Designing an antibody Fv against a DUF4844 domain-containing protein

Target, the DUF4844 domain-containing protein from Mucilaginibacter sp.: MKSLFTLMFIAVMTTVCAQEQSTMKVNPDARQKLSQFIQQSKFDGEPNTSFNGLSNPKLKPQLNALLNLAAKDFLATVSMHPTEKKFQDNIKKGLDRFNTYADELDTEDKERICHYFEELMDCVGLQSSNGLLNKWI

Starting Fv, with heavy (H:) and light (L:) chains each numbered sequentially: VH: QVKLVESGGGVVQPGRSLRLSCEASGFTVGFYGSHWVRQAPGKGLEWVAVIRLDESNKYYADSVKGRFTISRDNSKNTVFMQMDSLRAEDTAVYYCHRGRPDILTGKDYWGQGTLVTVSS VL: DIQMTQSPSTLSASVGDRVTITCRASQSIDDFLAWYQQKAGKAPKLLIYKGFKLESGVPSRFSGSGSETDFTLTISSLQPDDVATYYCQQHFNYKLTFGQGTKVEIK

Predicted structure:
């Protein structure tokens, strides 16, 4: 009697938890796109935009490495039961890494960083950052 | 000056096709998401489609999925919507729109719209 | 898809009246809600974004409030120039869905 109620109670609790972690459909070419992102040169000046390169160009290698770490986090999530929440956690973690440089980043730098995270989102088909980009900037 | 100009609207019979164009000036269209929003006569605004920075990422309203295809030609700074198997309920003014989900302020742009009429 | 439910459909009030329009999202959208004004024959005009932020050039009699799923647009003192249809729109994700609209008229 008690063990049957306990098993049913545990099954109900685990079922509720599992229903909150549904798998996201990821773009079929997500891995290829994330690998291409890692290979591309970042923080170059861009014609027909307001971005003329970083305000402190000496940071380019360090900031490029932080974006590539974010892309590697996305790659890991693609491999391991991807959910929107996991990708959003990757975004939060990735943005937090830039906080060490906050005093050296102007508004245009921060906007470009957020735009790179939108590029990562597009690699996997994530439709919302859950407000994380706006909160960080 | 940021500007969006729609074209390609007209009168067509049900079951036929039209292609809408939205030419952007004052910004590079591939750097932003581009949307189509429609409004049937006397009715409300209905979001229809978006093409993302990565042009392989496209999302559609259920009412048009499978019949409409959004696309972009970066060399022409132009967004298109191919509308196939048109129905009377597709009759609307179609707006090109550059909006934002997360990043804020002052960058909301609309064209003046192009009328599509689907009637026998 | 995130559905936006707006009420009332039509609202008639006198000049100087306080007017409120409500919008409810089918899921939490945090505060990523916009309000648009549309006058006959014109493209929509952004009034408010992120629930409460007033777009440049919009009169201060317009205000927005709410969060998560329930949002309100308020016109503190209705003016003749405010005769229009008003739409809420979520900007939480890339599918920028709209409410059905509220037509505001002067009695």
């Amino acid at each position: 009697m008690k063990s049957l109620f306990t098993l049913m109670f545990i099954a109900v609790m685990t079922t509720v938890c599992a229903q909150e972690q549904s798998t996201m459909k990821v773009n079929p070419d997500a891995r290829q796109k994330l690998s291409q992102f890692i290979q591309q040169s970042k923080f170059d000046g861009e014609p027909n935009t307001s971005f003329n390169g970083l305000s402190n160009p000496k940071l380019k290698p360090q900031l490029n490495a932080l974006l590539n770490l974010a892309a590697k986090d996305f790659l890991a999530t693609v491999s391991m039961h991807p959910t929107e929440k996991k990708f959003q956690d990757n975004i939060k973690k990735g943005l937090d890494r830039f906080n060490t440089y906050a005093d050296e980043l102007d508004t245009e730098d921060k906007e470009r960083i957020c735009h790179y995270f939108e590029e990562l989102m597009d690699c996997v088909g994530l439709q919302s950052s859950n407000g994380l980009l706006n909160k960080w900037i | 000056q940021v500007k969006l100009v729609e074209s390609g609207g007209g009168v067509v019979q049900p079951g036929r096709s039209l292609r809408l164009s939205c030419e952007a000036s004052g910004f590079t269209v591939g750097f932003y998401g581009s949307h189509w929003v429609r409004q049937a006569p006397g009715k409300g605004l209905e979001w229809v489609a978006v093409i993302r920075l990565d042009e392989s990422n496209k999302y559609y309203a259920d009412s048009v999925k499978g019949r409409f295809t959004i696309s972009r030609d970066n060399s022409k700074n132009t967004v298109f919507m191919q509308m196939d198997s048109l129905r009377a309920e597709d009759t609307a003014v179609y707006y090109c729109h550059r909006g934002r989900p997360d990043i804020l302020t002052g960058k909301d742009y609309w064209g003046q719209g192009t009328l599509v009429t689907v009637s026998s | 898809d995130i559905q936006m439910t707006q009420s009332p459909s039509t609202l008639s009030a006198s000049v100087g009246d306080r007017v409120t329009i409500t919008c409810r999202a089918s899921q939490s959208i945090d505060d990523f809600l916009a309000w648009y004004q549309q006058k006959a024959g014109k493209a929509p005009k952004l009034l408010i974004y992120k629930g409460f932020k007033l777009e440049s050039g919009v009169p201060s009699r317009f205000s927005g409030s709410g969060s998560e799923t329930d949002f309100t647009l308020t016109i503190s003192s209705l003016q003749p120039d405010d005769v229009a249809t008003y739409y809420c729109q979520q900007h939480f994700n890339y599918k920028l869905t709209f409410g059905q609209g509220t037509k505001v008229e002067i009695k």

All structures and outcomes here are computed by a structural model, so they are plausible but unconfirmed by experiment.

Mutant 1 is H:L53H/H:S56Y/L:F92H. In the starting design, H:L53 rests against target H115, H:S56 hydrogen-bonds to target K33, and L:F92 touches target N130 while its backbone bonds to target S128. Predicted binding is greatly reduced, and the starting design remains the current lead. The mutant cannot be placed reliably on the target, so there are no new contacts to explain the loss.

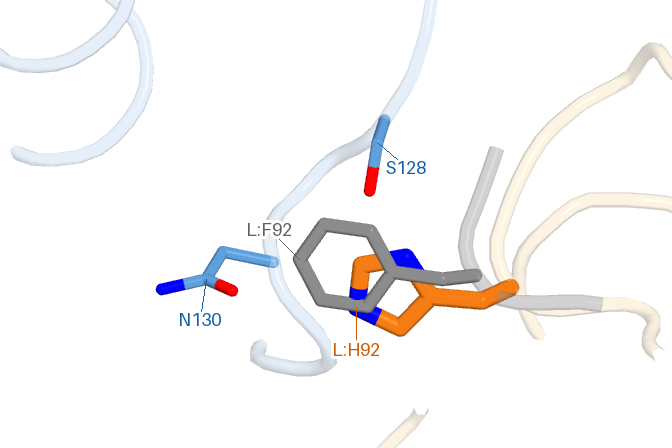
L:F92H beside target S128 and N130, with the old side chain in gray, the new one in orange and target residues in blue. Only one of the repeated predictions is pictured each time, with dashes for its possible hydrogen bonds; a bond that most other predictions lack is treated as absent in the text.

Mutant 2, H:F31T/H:L53S, replaces two hydrophobic residues that lie against target H115. H:F31 also bonds to that histidine through its backbone and touches target T49. The pair is predicted to weaken binding sharply. H:T31 keeps only the T49 contact and H:S53 just grazes target D122, although H:Y32 now meets target H115. Small polar side chains probably cover this patch less well than phenylalanine and leucine.

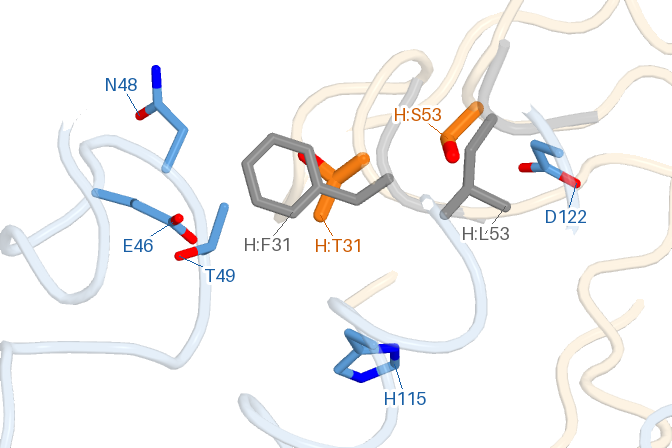
H:F31T/H:L53S with target E46, N48, T49, H115 and D122.

Mutant 3 combines H:Y59E/H:I103Q/L:F92L. H:Y59 lies against target Q127, H:I103 brushes target C114 and E118, and L:F92 engages target S128 and N130. Predicted binding is much reduced. H:E59 scarcely reaches target Q127, and L:Y94 loses it too. H:Q103 skims target N134, while L:L92 keeps only the backbone bond. H:R52 and H:N57 gain hydrogen bonds, but H:D54 comes close to the like charge of target D122. Uncovering Q127 and crowding two acids may outweigh those gains.

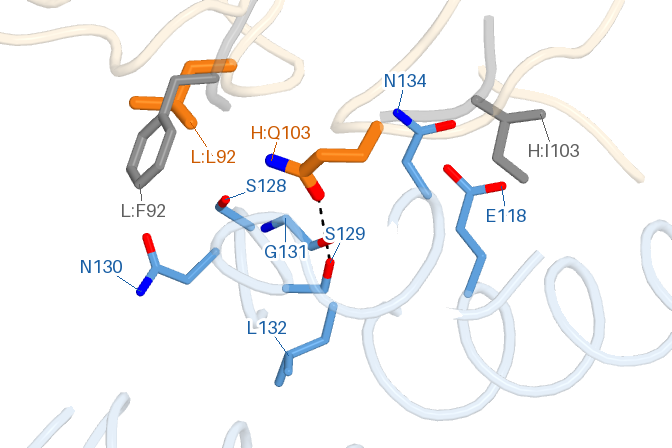
H:I103Q/L:F92L with target E118, S128 to L132, and N134.

Mutant 4 is H:S56D/L:F92S/L:K95P. H:S56 hydrogen-bonds to target K33, L:F92 contacts target S128 and N130, and L:K95 lightly touches target Q127. Predicted binding is improved, and this becomes the current lead. H:D56 forms a salt bridge with target K33, despite sitting near acidic target D29. Neither new light-chain residue holds a lasting contact, but H:R52 gains packing and a hydrogen bond with target Q127, and H:R100 packs against target E118. The salt bridge may help, as may proline stiffening CDR-L3, but their effects cannot be separated.

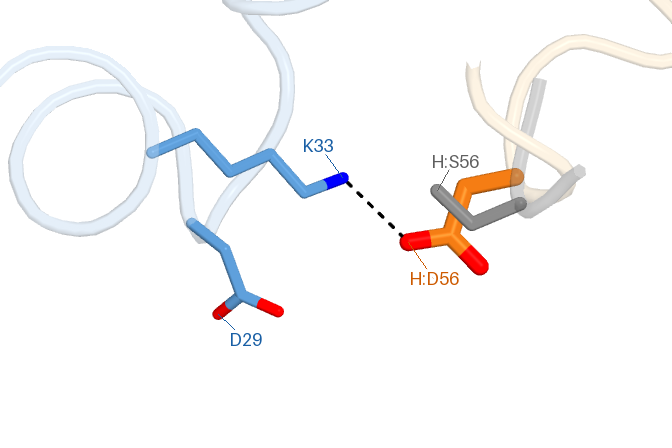
H:S56D with target D29 and K33.

Mutant 5 makes the substitutions H:R100H/L:S92L. H:R100 lies against target H115 and E118, forming a salt bridge with the latter, while L:S92 has no stable partner. They are predicted to strengthen binding, and both join the current lead. H:H100 still meets H115 and hydrogen-bonds to E118. L:L92 restores the backbone bond to target S128 and the packing against target N130, and H:F31 picks up contacts with target R112 and H115. Better packing plausibly repays the lost salt bridge, though the same leucine did not rescue mutant 3.

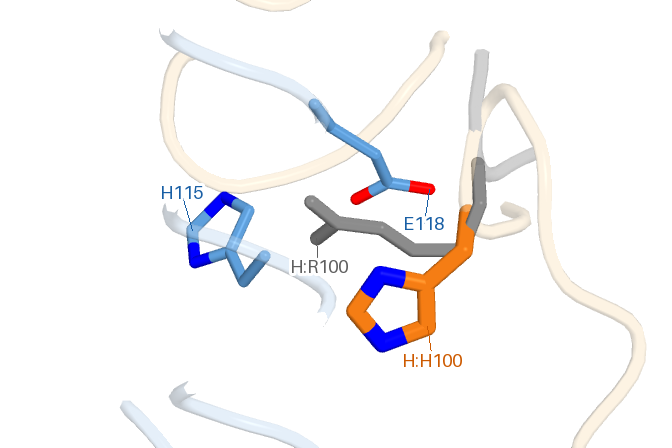
H:R100H with target H115 and E118.

Mutant 6, L:L92E/L:Y94L, alters CDR-L3, where L:L92 contacts target S128 and N130 and L:Y94 rests on target Q127. The result is a large reduction in predicted binding. L:L94 still meets Q127, but L:E92 only skims its partners and loses the backbone bond. H:I103 leaves target N134, although some packing appears elsewhere. Since serine at L:92 was tolerated without steady contacts, the likelier costs are the added charge or the missing aromatic ring at L:94.

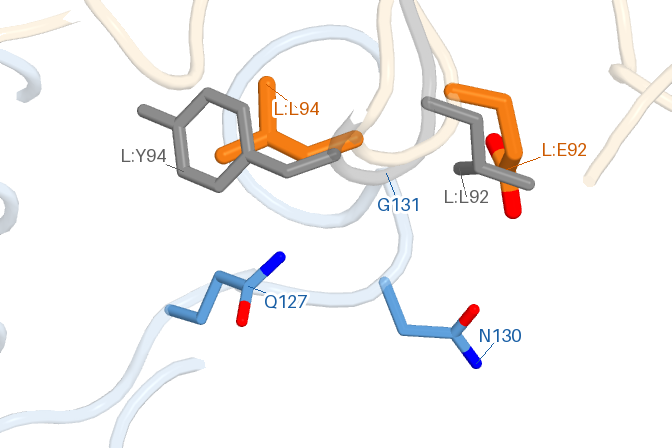
L:L92E/L:Y94L with target Q127, N130 and G131.

Mutant 7 is H:P101A/L:N93K. H:P101 sits against target E118, and L:N93 hydrogen-bonds to target S128. Predicted binding is reduced. Alanine keeps the E118 contact, but L:K93 finds no lasting partner. Further away, H:F31 loses its packing against target R112 and H115, and H:L53 leaves target E118. The lost hydrogen bond or a more flexible CDR-H3 could be responsible.

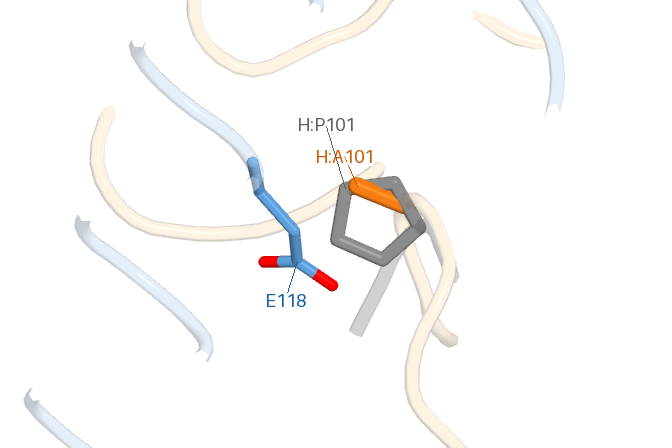
H:P101A with target E118.

Mutant 8 combines H:Y32D/H:T105R/L:F32Y. H:Y32 grazes target T49 and S50, H:T105 touches target E111, and L:F32 covers target G131 and N134. These substitutions are predicted to weaken binding greatly. Yet each adds a polar interaction: H:D32 bonds to target H115, H:R105 pairs with target E111, and L:Y32 bonds to target S129. Meanwhile H:L53 loses target E118 and E119, and H:I103 loses target N134. Polar groups must shed water to pair, so the new bonds may not make up for the lost packing.

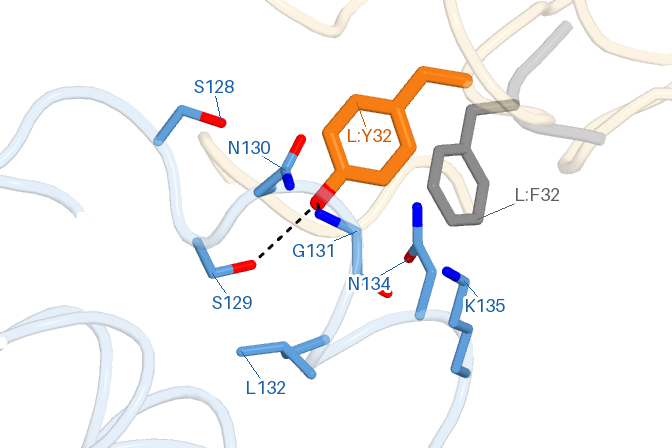
L:F32Y with target S128 to L132, N134 and K135.

Mutant 9 is H:F27Y/H:D102S. H:F27 only brushes target N48. H:D102 nestles among target E118, M121, S129 and L133, hydrogen-bonds to both the side chain and backbone of S129, and bonds through its own backbone to target E118 and N134. Predicted binding falls steeply. The Fv shifts on the target, H:S102 merely grazes N134, and H:H100, H:P101 and H:I103 each lose a contact. Because H:Y27 remains as peripheral as before, losing the aspartate's network is the likelier cause.

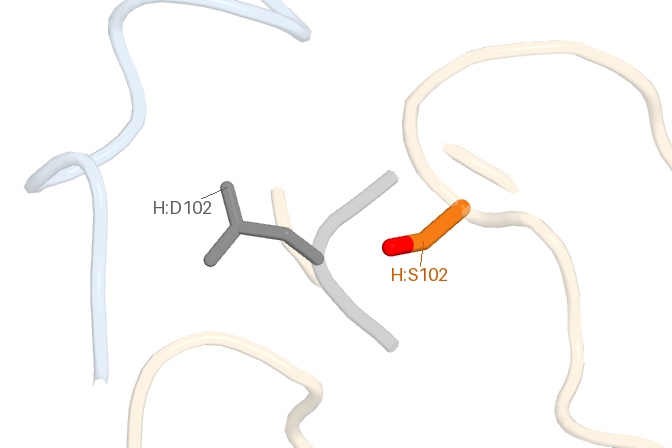
H:D102S, with the previous binder overlaid on the new pose and no target residue near enough to draw.

Mutant 10 carries H:D56E/H:P101S/L:L92M. H:D56 pairs with target K33 near target D29, H:P101 meets target E118, and L:L92 contacts target S128 and N130. Predicted binding is strongly reduced. H:E56 and L:M92 reproduce the old contacts, and L:F32 gains target K135. However, H:S101 hardly reaches E118, H:H100 loses its bond to it, and H:L53 leaves target E118 and E119. This suggests that the serine unsettles the fit around E118, though it is not tested alone.

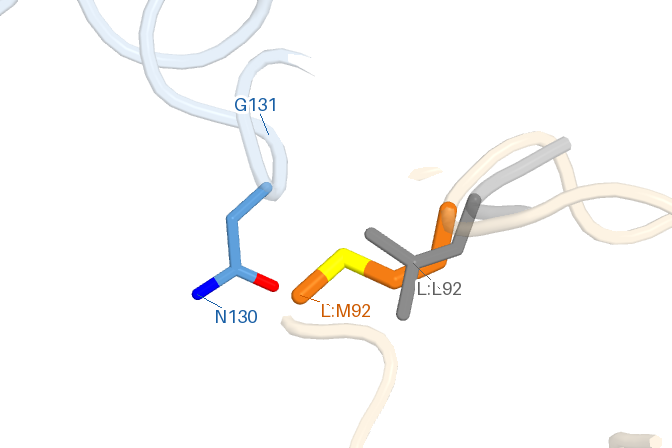
L:L92M with target N130 and G131.

Mutant 11 is H:Y32H/H:P101Y. H:Y32 lightly touches target T49 and S50, while H:P101 rests on target E118. The pair is predicted to weaken binding considerably. H:H32 brushes target H115, and H:Y101 lies against target S128 instead of E118. As in mutant 10, H:L53 loses target E118 and E119 and H:H100 loses its hydrogen bond, again pointing to a poorer fit on this helix.

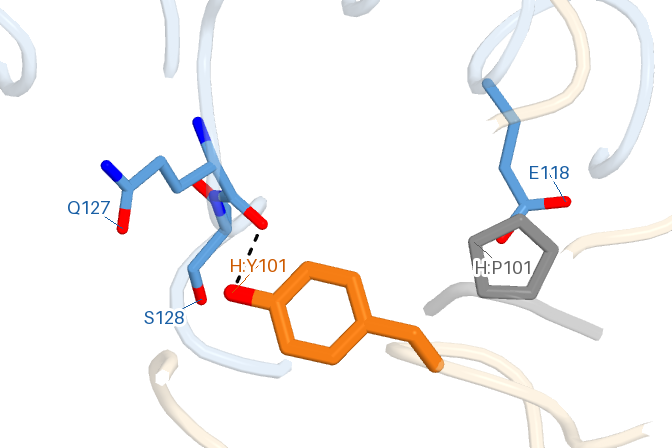
H:P101Y with target E118, Q127 and S128.

Mutant 12 is H:I103F/L:F32A. H:I103 touches target C114, L133 and N134 and bonds through its backbone to target E118, while L:F32 covers target G131 and N134. Predicted binding is improved, making this the current lead. H:F103 gives up the backbone bond but spreads across target E111, C114, H115, E118, L133, N134 and I137. L:A32 barely reaches the target, while H:H100 and H:D102 gain packing and L:K50 bonds to the backbone of target I137. The larger ring probably fills the space between two helical segments better, and the alanine may give it room.

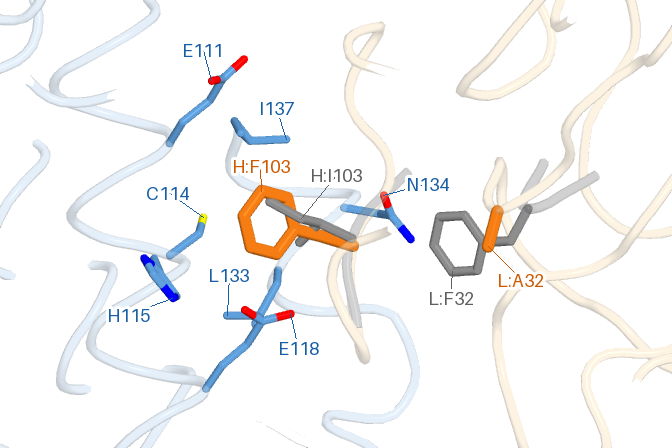
H:I103F/L:F32A with target E111, C114, H115, E118, L133, N134 and I137.

Mutant 13, H:F27N/H:D102Y, replaces a residue that skims target N48 and the aspartate bonded to target E118 and S129. Predicted binding is greatly reduced. H:N27 packs against N48, but H:Y102 touches only target L133 and N134, with none of the aspartate's hydrogen bonds. H:F31 also loses target H115, and H:Y32 its bond to target S50. Tyrosine is probably too bulky for the aspartate's site, and new light-chain contacts with target N134 do not appear to compensate.

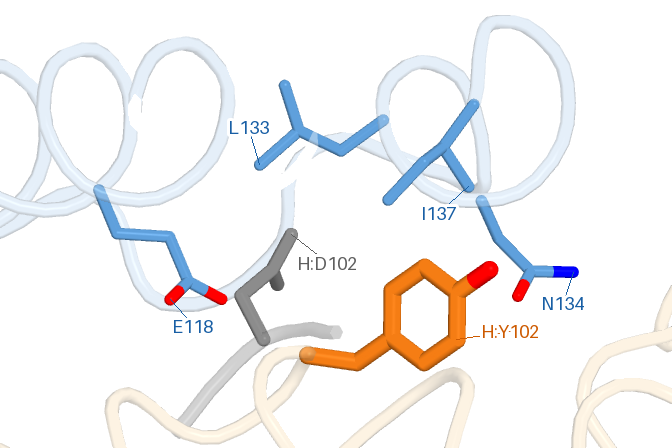
H:D102Y with target E118, L133, N134 and I137, the previous binder overlaid on the new pose.

Mutant 14 is H:L53K/H:D102K. H:L53 lies across target H115, E118 and E119, with a backbone bond to target D122, and H:D102 holds its network around target S129. The two lysines are predicted to weaken binding severely. No dependable pose emerges, so contacts cannot explain the result. Nearby target acids are evidently no guarantee that positive charge will help.

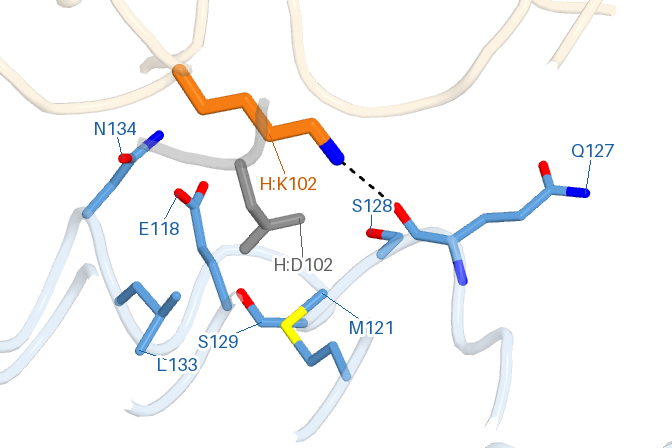
H:D102K with target E118, M121, Q127, S128, S129, L133 and N134.

Mutant 15 is H:P101H/H:K107H. H:P101 meets target E118, and H:K107 touches target S50 and forms a salt bridge with target E111. Predicted binding is essentially unchanged, and the current lead stays. H:H101 bonds to the backbone of target Q127, while H:R52 loses its own bond there. H:H107 has no steady partner, but L:D31 and L:K50 gain contacts with target N134. Gains and losses may cancel, and neither the proline nor this salt bridge appears indispensable.

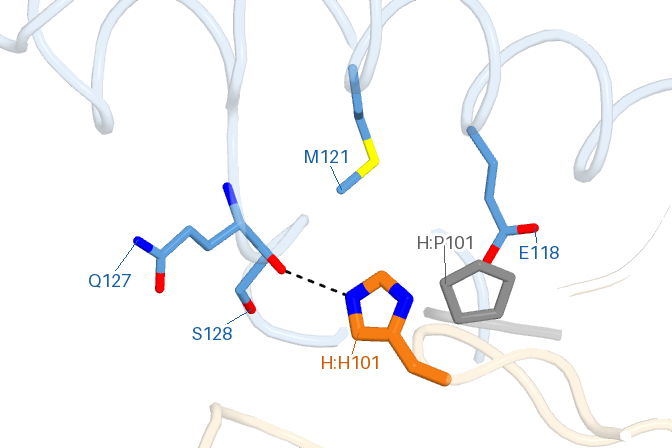
H:P101H with target E118, M121, Q127 and S128.

The best design overall is mutant 12, whose predicted binding is greatly improved over the start. It accumulates H:S56D/H:R100H/H:I103F/L:F32A/L:F92L/L:K95P, and its interface is modelled with confidence.

Final Fv: VH: QVKLVESGGGVVQPGRSLRLSCEASGFTVGFYGSHWVRQAPGKGLEWVAVIRLDEDNKYYADSVKGRFTISRDNSKNTVFMQMDSLRAEDTAVYYCHRGHPDFLTGKDYWGQGTLVTVSS VL: DIQMTQSPSTLSASVGDRVTITCRASQSIDDALAWYQQKAGKAPKLLIYKGFKLESGVPSRFSGSGSETDFTLTISSLQPDDVATYYCQQHLNYPLTFGQGTKVEIK

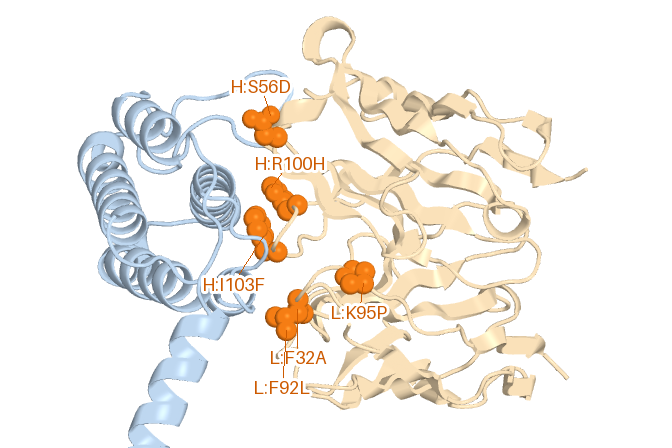
The whole final complex, with the target in pale blue, the binder in pale orange and side chains that differ from the start as orange spheres.

The predictions favor a binder centered on CDR-H3, with histidine at H:100 bonding to target E118, aspartate at H:102 bonding to target S129, and phenylalanine at H:103 spanning the helical surface from target C114 to L133. Around this core they favor hydrophobic side chains at H:31 and H:53 over target H115, arginine at H:52 against target D122, and acids at H:54 and H:56 facing target K33. Along the target loop from Q127 to N130, the preferred design has tyrosines at H:59 and L:94, leucine at L:92 and asparagine at L:93.

Every mutant changes several residues, so these individual preferences are inferences. The predictions argue against replacing H:D102, making H:L53 polar, putting charges at L:92 or L:93, or adding polar bonds at the expense of packing. Proline is the safest choice at H:101, although histidine is tolerated in one combination. Above all, they favor keeping close contact with target H115, E118 and E119.